# Designing a minibinder against a betaproteobacterial SET domain protein

The target was a SET domain-containing protein from Betaproteobacteria, possibly one domain of a longer chain.

Target sequence: MHLKIGAAPVWVQDTGTPRGRGVFAARDFAVGEVVERAPVLVLDCSHYDLPPLLQKYTFSWKGLTGVHEGQAIALGYGGLYNHASPANLRYQADADNQCILFVAECAILTGEELTINYNGVCGSAYSENDRWFTAHAVAPLT

Starting minibinder, 79 residues: SSKLERLLAGFTPIAAEMLRILVEDVQEEGMTVEQALDKIEKSGAFGYFAPNRGMSDEEHAQDLRDYLKEKLEAILAAL

A model of the two together, with the target as the first chain:
Amino acid sequence: MHLKIGAAPVWVQDTGTPRGRGVFAARDFAVGEVVERAPVLVLDCSHYDLPPLLQKYTFSWKGLTGVHEGQAIALGYGGLYNHASPANLRYQADADNQCILFVAECAILTGEELTINYNGVCGSAYSENDRWFTAHAVAPLT
Amino acid sequence: SSKLERLLAGFTPIAAEMLRILVEDVQEEGMTVEQALDKIEKSGAFGYFAPNRGMSDEEHAQDLRDYLKEKLEAILAAL
Repeated sequence: MHLKIGAAPVWVQDTGTPRGRGVFAARDFAVGEVVERAPVLVLDCSHYDLPPLLQKYTFSWKGLTGVHEGQAIALGYGGLYNHASPANLRYQADADNQCILFVAECAILTGEELTINYNGVCGSAYSENDRWFTAHAVAPLT
Repeated sequence: SSKLERLLAGFTPIAAEMLRILVEDVQEEGMTVEQALDKIEKSGAFGYFAPNRGMSDEEHAQDLRDYLKEKLEAILAAL
């Protein structure tokens, strides 16, 4: 049976904060419910060679699949979820169908912001260390 | 040097800046490649790179370090 991927029941809105846009639940979700199945484009290049804008939105295909190389761009809303730890979504690759599933880690109410953990190993909603967002100045060019 | 700048021209600005610092640390300050990488990692400079989602902080740091080491060694060999 061919997989059908429909629109996720979410909306995108400017949060009015430095986090920019966020993705919000358009209905209630039960624990374990798939919120979004997002098709991916998997790019065959190093993350650090991508244009800087794209570097902000990719997923490690190796990190999610354990075996396949590449940088994945989610075509649905998957690139727009903001970070939290713990997040209310976990995420996982479905390599056979070239998609990422975003799954409710806890019960979610209509209107809550949907979040993922950018540092989550294999898409886990929780990470012990959560400091990768903090930038430090690089020594100036002389 | 103008030769170094030509070698760096294909990199993103942040990667080029870090590779420039690394080359100077090795060639002008006499550090080993590993010493230069240790120094720049400890400085917190890796935080300028956007995270590749689905990796821990530790995995991200190792992945970036491996990238910088590969590129640094190639540049040093070309100089």

The site took in the target's helices and loops from Ser46 to Leu64, the strand residues Gln71 and Tyr91, loops around Gly79 and Tyr118, and the region near Asn129 and Trp132. The binder faced it mainly with helix 4 and the preceding loop. All structures and binding effects described here were computed, and none was measured at the bench. Each design made substitutions in the baseline, the best binder up to that point.

## The loop and helix 4

Proline in place of Ala50, in the binder's loop, was predicted to strengthen binding and was carried forward. Both residues rested against the target's Gln55 and Lys56. Binder Pro51 gained contact with target Tyr118, although neighbouring loop residues lost some hydrogen bonds. Proline restricts the backbone, so it may have favored the loop's bound shape.

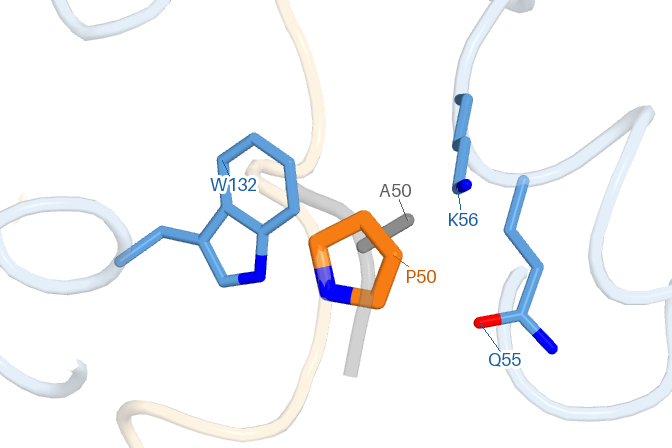
Proline (orange) in place of Ala50 (gray), with target Gln55, Lys56 and Trp132 (blue). Throughout, dashed lines are the polar contacts of just the one model drawn; the description keeps to bonds found in a majority of the models.

With methionine in place of Tyr67, on helix 4, the design was expected to be a much weaker binder. Tyrosine had lain against target Ser46, Tyr48 and Asp49 and hydrogen-bonded to Asp49. The new design could not be placed reliably on the target. Methionine lacks both ring and hydroxyl, either of which may have helped seat the helix.

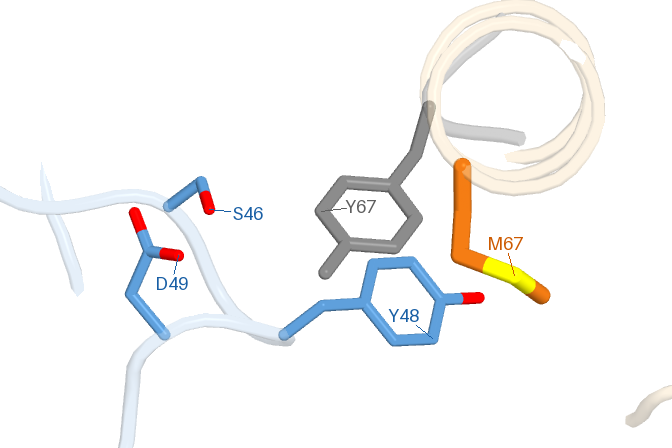
Methionine in place of Tyr67, with target Ser46, Tyr48 and Asp49.

Glutamine in place of His60, also on helix 4, was predicted to strengthen binding and joined the baseline. Histidine had leaned on target Tyr48, whereas glutamine hydrogen-bonded to target Asn119, a polar partner that plausibly suited its flexible amide. Binder Pro50 also gained a backbone hydrogen bond to target His47.

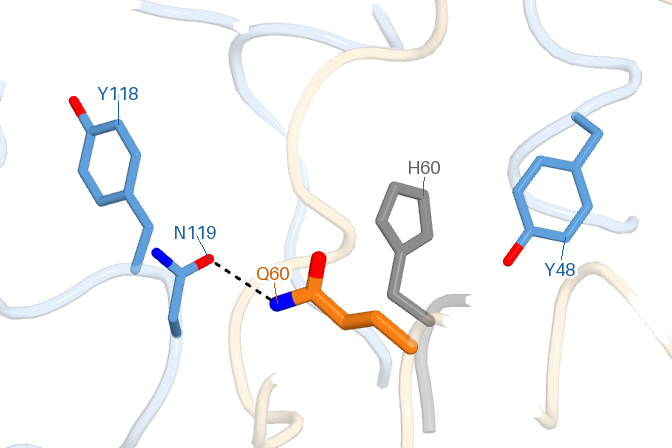
Glutamine in place of His60, with target Tyr48, Tyr118 and Asn119.

Histidine in place of Asn52, in the loop, was predicted to weaken binding. It kept asparagine's contact with target His47, reached Ser60 and hydrogen-bonded to Gln71, but the bond from binder Pro50 to target His47 disappeared. The larger ring may have shifted the loop at a cost its new contacts did not repay.

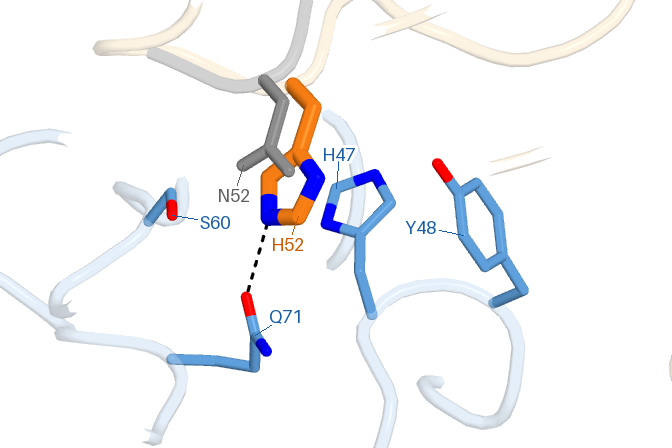
Histidine in place of Asn52, with target His47, Ser60 and Gln71.

A design combining lysine in place of Phe11, glutamine in place of Gly47, leucine in place of Pro51 and tyrosine in place of Leu64 was expected to be a far weaker binder. Loop positions 11 and 47 had little target contact before or after. Leu51 stayed against target Tyr118 and Trp132 and gained a backbone hydrogen bond to His47. On helix 4, Tyr64 still met target Tyr48 but lost the backbone hydrogen bond to it. Binder Pro50 drew away from target His47, Lys56 and Trp132. No single substitution could be blamed.

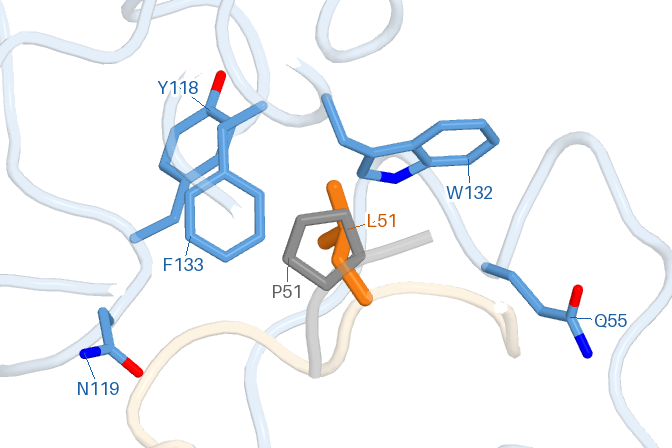
Leucine in place of Pro51, with target Gln55, Tyr118 and Trp132.

## Around the middle of the loop

Phenylalanine in place of Met55 left predicted binding about the same, so the baseline kept methionine. The ring extended contact from target Ser60 to Lys62 and Gly63. Meanwhile, the backbone hydrogen bond between binder Gly54 and target Tyr118 was lost, perhaps cancelling the gain.

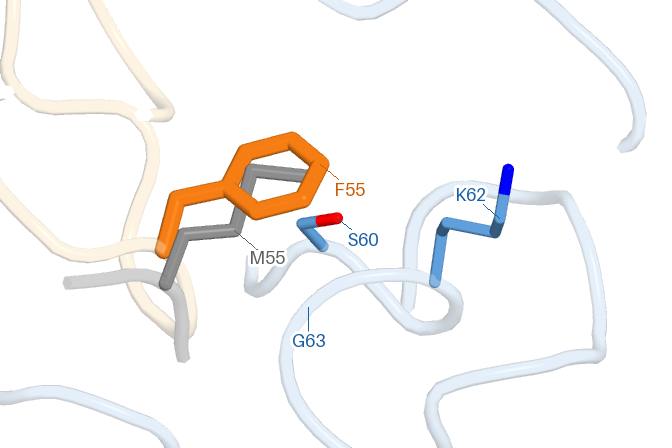
Phenylalanine in place of Met55, with target Ser60, Lys62 and Gly63.

Glutamate in place of Arg53 was predicted to weaken binding sharply. Arginine had lain among the target's Tyr57, Phe59 and Tyr118 and hydrogen-bonded to the backbone of Lys56 and Gly79. Glutamate retained a backbone pairing with target Ser60 but lost the links to Lys56, Tyr57 and Gly79. Backbone carbonyls need hydrogen-bond donors, so a negatively charged acceptor was probably a poor match.

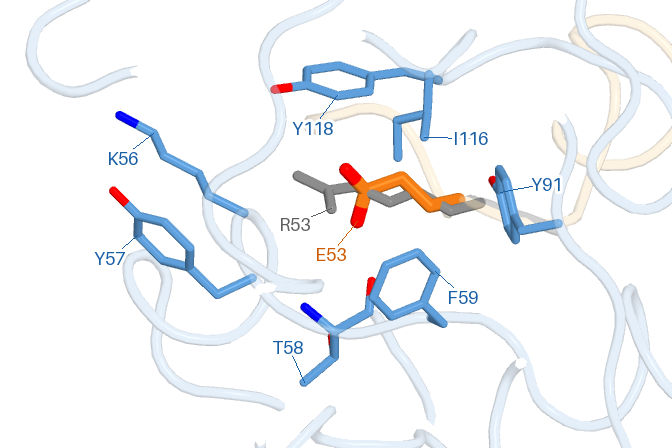
Glutamate in place of Arg53, with target Lys56, Tyr57, Phe59 and Tyr118.

A design combining phenylalanine in place of Met55, threonine in place of Ser56, proline in place of Asp57 and arginine in place of Lys69 was expected to be a stronger binder and became the baseline. Phe55 again covered target Ser60, Lys62 and Gly63. Thr56 settled against target Val121, where serine had only grazed Asn119. Early in helix 4, Pro57 nestled against target Asn119 and Asn129, giving up aspartate's hydrogen bonds to Ser127 and the Glu128 backbone. Position 69 made no lasting contact with either side chain.

Binder Asn52 also gained a hydrogen bond to the target's Ser60 backbone, while binder Gln60 lost its bond to target Asn119. Since Phe55 alone had been neutral, the gain presumably required at least one of its companions.

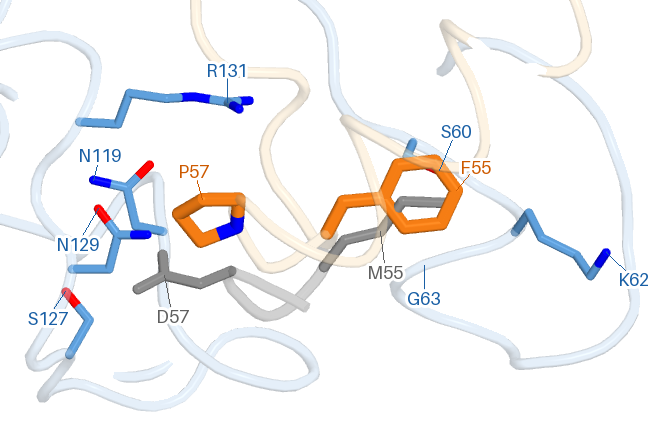
Phenylalanine in place of Met55 and proline in place of Asp57, with target Ser60, Lys62, Gly63, Asn119 and Asn129.

Threonine in place of Asn52 was predicted to weaken binding. It still touched target His47 and Ser60 but no longer hydrogen-bonded to the Ser60 backbone, perhaps because its branched side chain fell short. Binder Thr12 also parted from target Tyr48 and Asp49, and binder Phe49 from target Gln55.

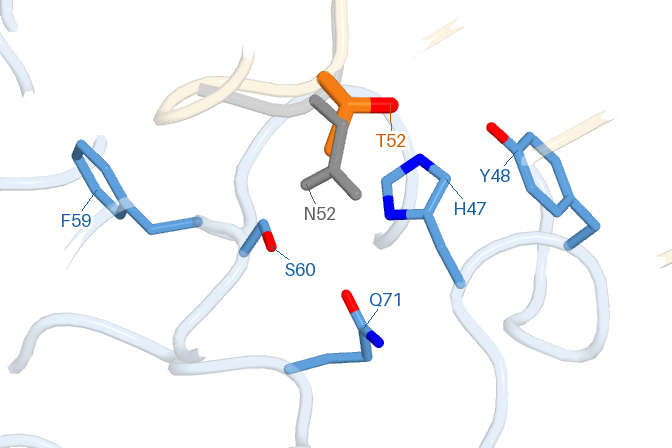
Threonine in place of Asn52, with target His47, Ser60 and Gln71.

## The flanks of the loop

Valine in place of Phe46 made little difference to predicted binding and was not kept. Neither residue held steady contact with the target, which probably explained the tolerance. Binder Phe49 again left target Gln55, suggesting that this contact mattered little.

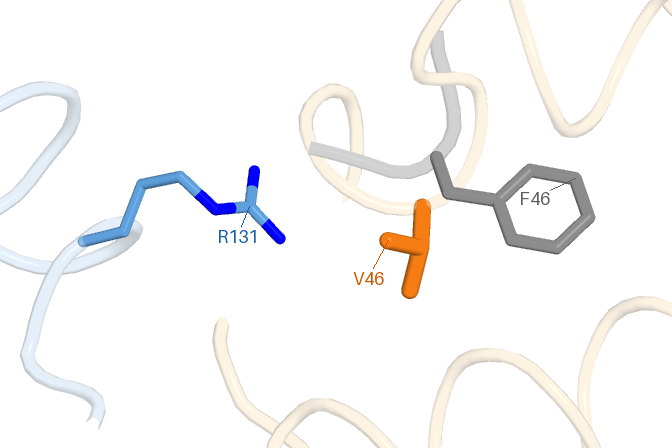
Valine in place of Phe46, with target Arg131.

With asparagine in place of Pro57, the design was expected to bind about as well as the baseline, which kept proline. Asparagine remained against target Asn119, touched Trp132 and hydrogen-bonded to the Asn129 backbone. Polar bonding apparently could stand in for proline's snug fit.

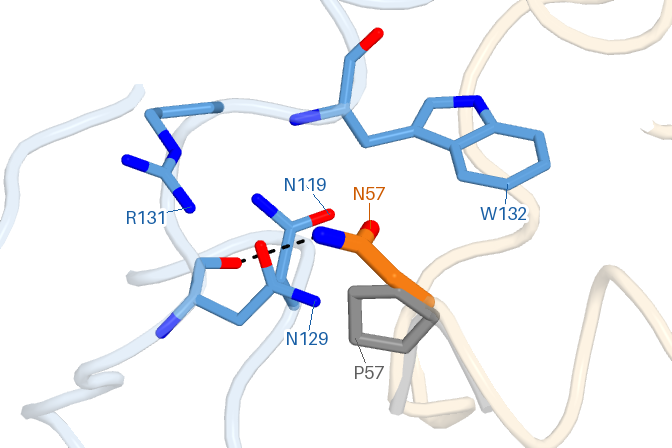
Asparagine in place of Pro57, with target Asn119, Asn129 and Trp132.

## The central loop and the helix beside it

Leucine in place of Arg53 was predicted to weaken binding greatly. It kept contact with target Phe59 and Tyr118, but lost Tyr57 and the hydrogen bonds to Lys56, Gly79 and Tyr118. Together with the glutamate result, this suggested that the pocket called for arginine's long reach and donor groups, beyond mere hydrophobic filling.

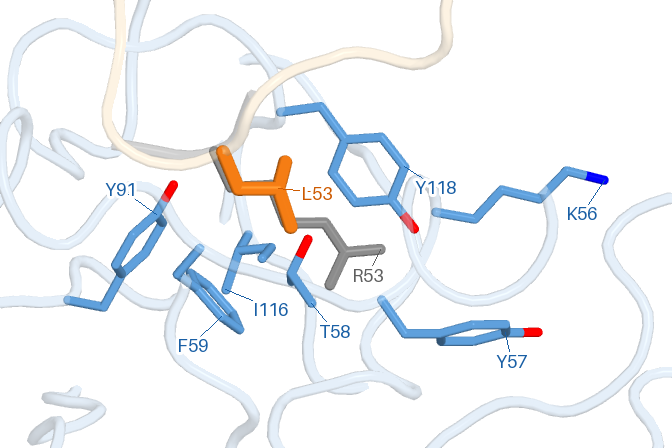
Leucine in place of Arg53, with target Lys56, Tyr57, Phe59 and Tyr118.

Aspartate in place of Phe55 was expected to give a much weaker binder. Phenylalanine had spread across target Ser60, Lys62 and Gly63, whereas the new complex was too uncertain to interpret. Methionine and phenylalanine had performed alike, so this position seemed to need a sizeable nonpolar side chain, despite the target lysine nearby.

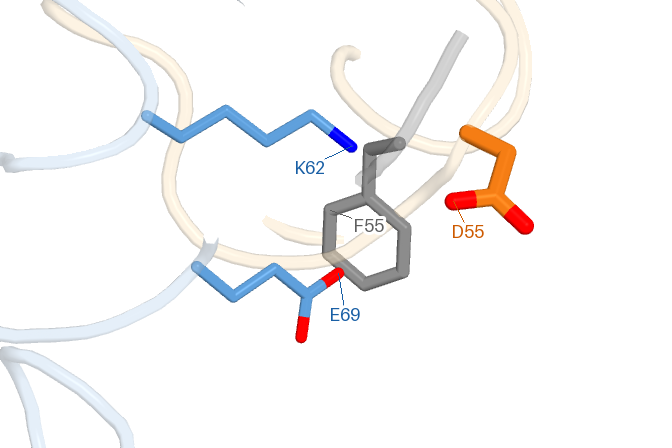
Aspartate in place of Phe55, with the old binder laid onto the new pose beside target Lys62 and Glu69.

Tryptophan in place of Thr56 was predicted to weaken binding substantially. It kept contact with target Val121 and added Cys122, which also paired with the backbone of binder Gly54. Binder Thr12 moved from target Tyr48 and Asp49 to Pro52. The bulky ring may have displaced the binder, but the local contacts did not explain so large a drop.

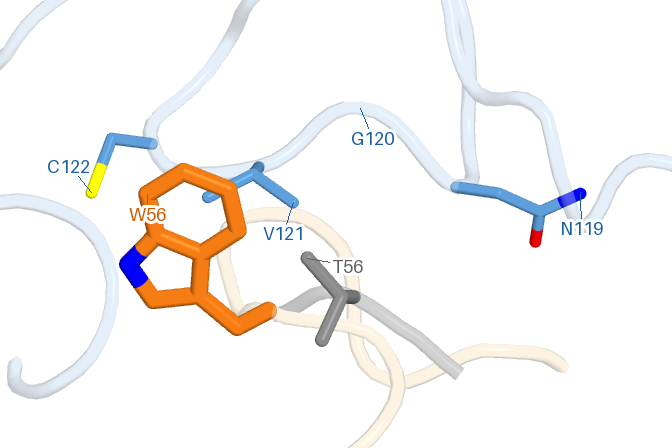
Tryptophan in place of Thr56, with target Asn119, Val121 and Cys122.

With leucine in place of Asp63, on helix 4, the design was expected to be a far weaker binder. Aspartate had pressed against target Tyr48 and hydrogen-bonded to it, while leucine scarcely reached it. The tyrosine's hydroxyl likely needed an acceptor that a hydrocarbon could not supply.

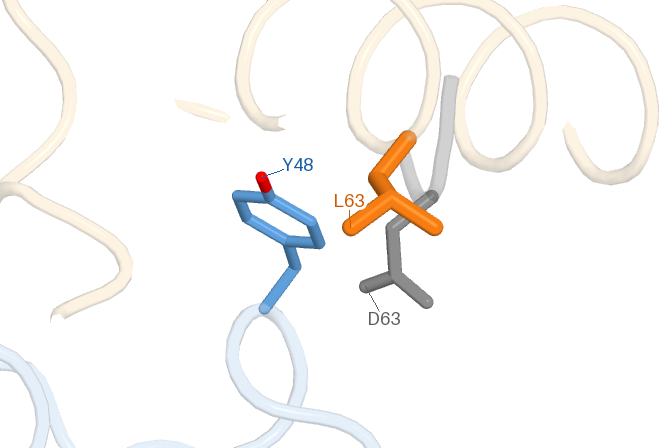
Leucine in place of Asp63, with target Tyr48.

Tyrosine in place of Phe46, glutamate in place of Asn52, aspartate in place of Gly54 and methionine in place of Phe55 were together predicted to weaken binding severely. Position 46 still had no steady partner, Glu52 lost the hydrogen bond to target Ser60, and Met55 only brushed the surface. Glycine had bonded to target Tyr91 through its backbone, whereas Asp54 bonded to Tyr91 and Tyr118 and pressed against Gly63 and Leu64. Partly burying a charge may have been costly, though no substitution's effect was isolated.

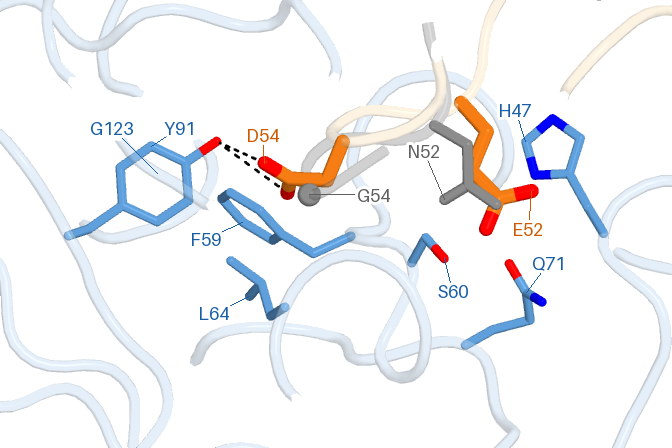
Aspartate in place of Gly54 and glutamate in place of Asn52, with target His47, Ser60, Leu64 and Tyr91.

## The whole interface

The best design carried Pro50, Phe55, Thr56, Pro57, Gln60 and Arg69. It was expected to be a much stronger binder than the starting design, and its interface was modelled with confidence.

Final sequence: SSKLERLLAGFTPIAAEMLRILVEDVQEEGMTVEQALDKIEKSGAFGYFPPNRGFTPEEQAQDLRDYLREKLEAILAAL

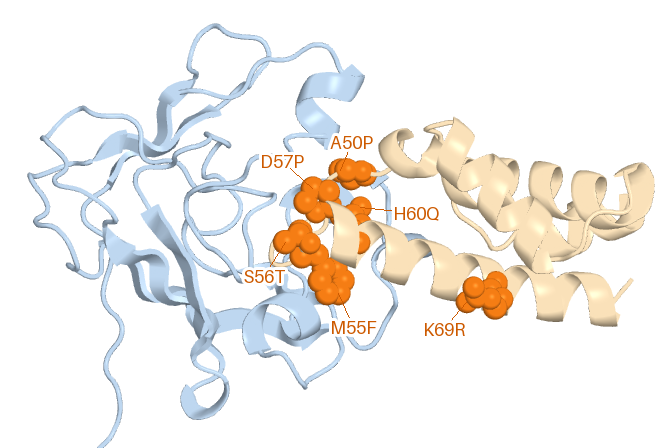
The final complex, with the target pale blue, the binder pale orange and side chains that differ from the start as orange spheres.

The predictions favored a binder gripping the target in two places. In the loop, they favored arginine at 53 among the target's aromatic rings and backbone carbonyls, a rigid proline at 50, a compact amide at 52 and a large nonpolar residue at 55. Position 56 suited a small side chain, and glycine remained the safest choice at 54. On helix 4, they favored Asp63 and Tyr67, which joined Leu64 around target Tyr48, and glutamine over histidine at 60. Binder positions 46 and 57 tolerated the alternatives tried singly. The substitutions to avoid were those that removed the hydrogen-bonding groups at 53, 63 or 67, replaced the amide at 52, or put an acid at 55 or a bulky ring at 56.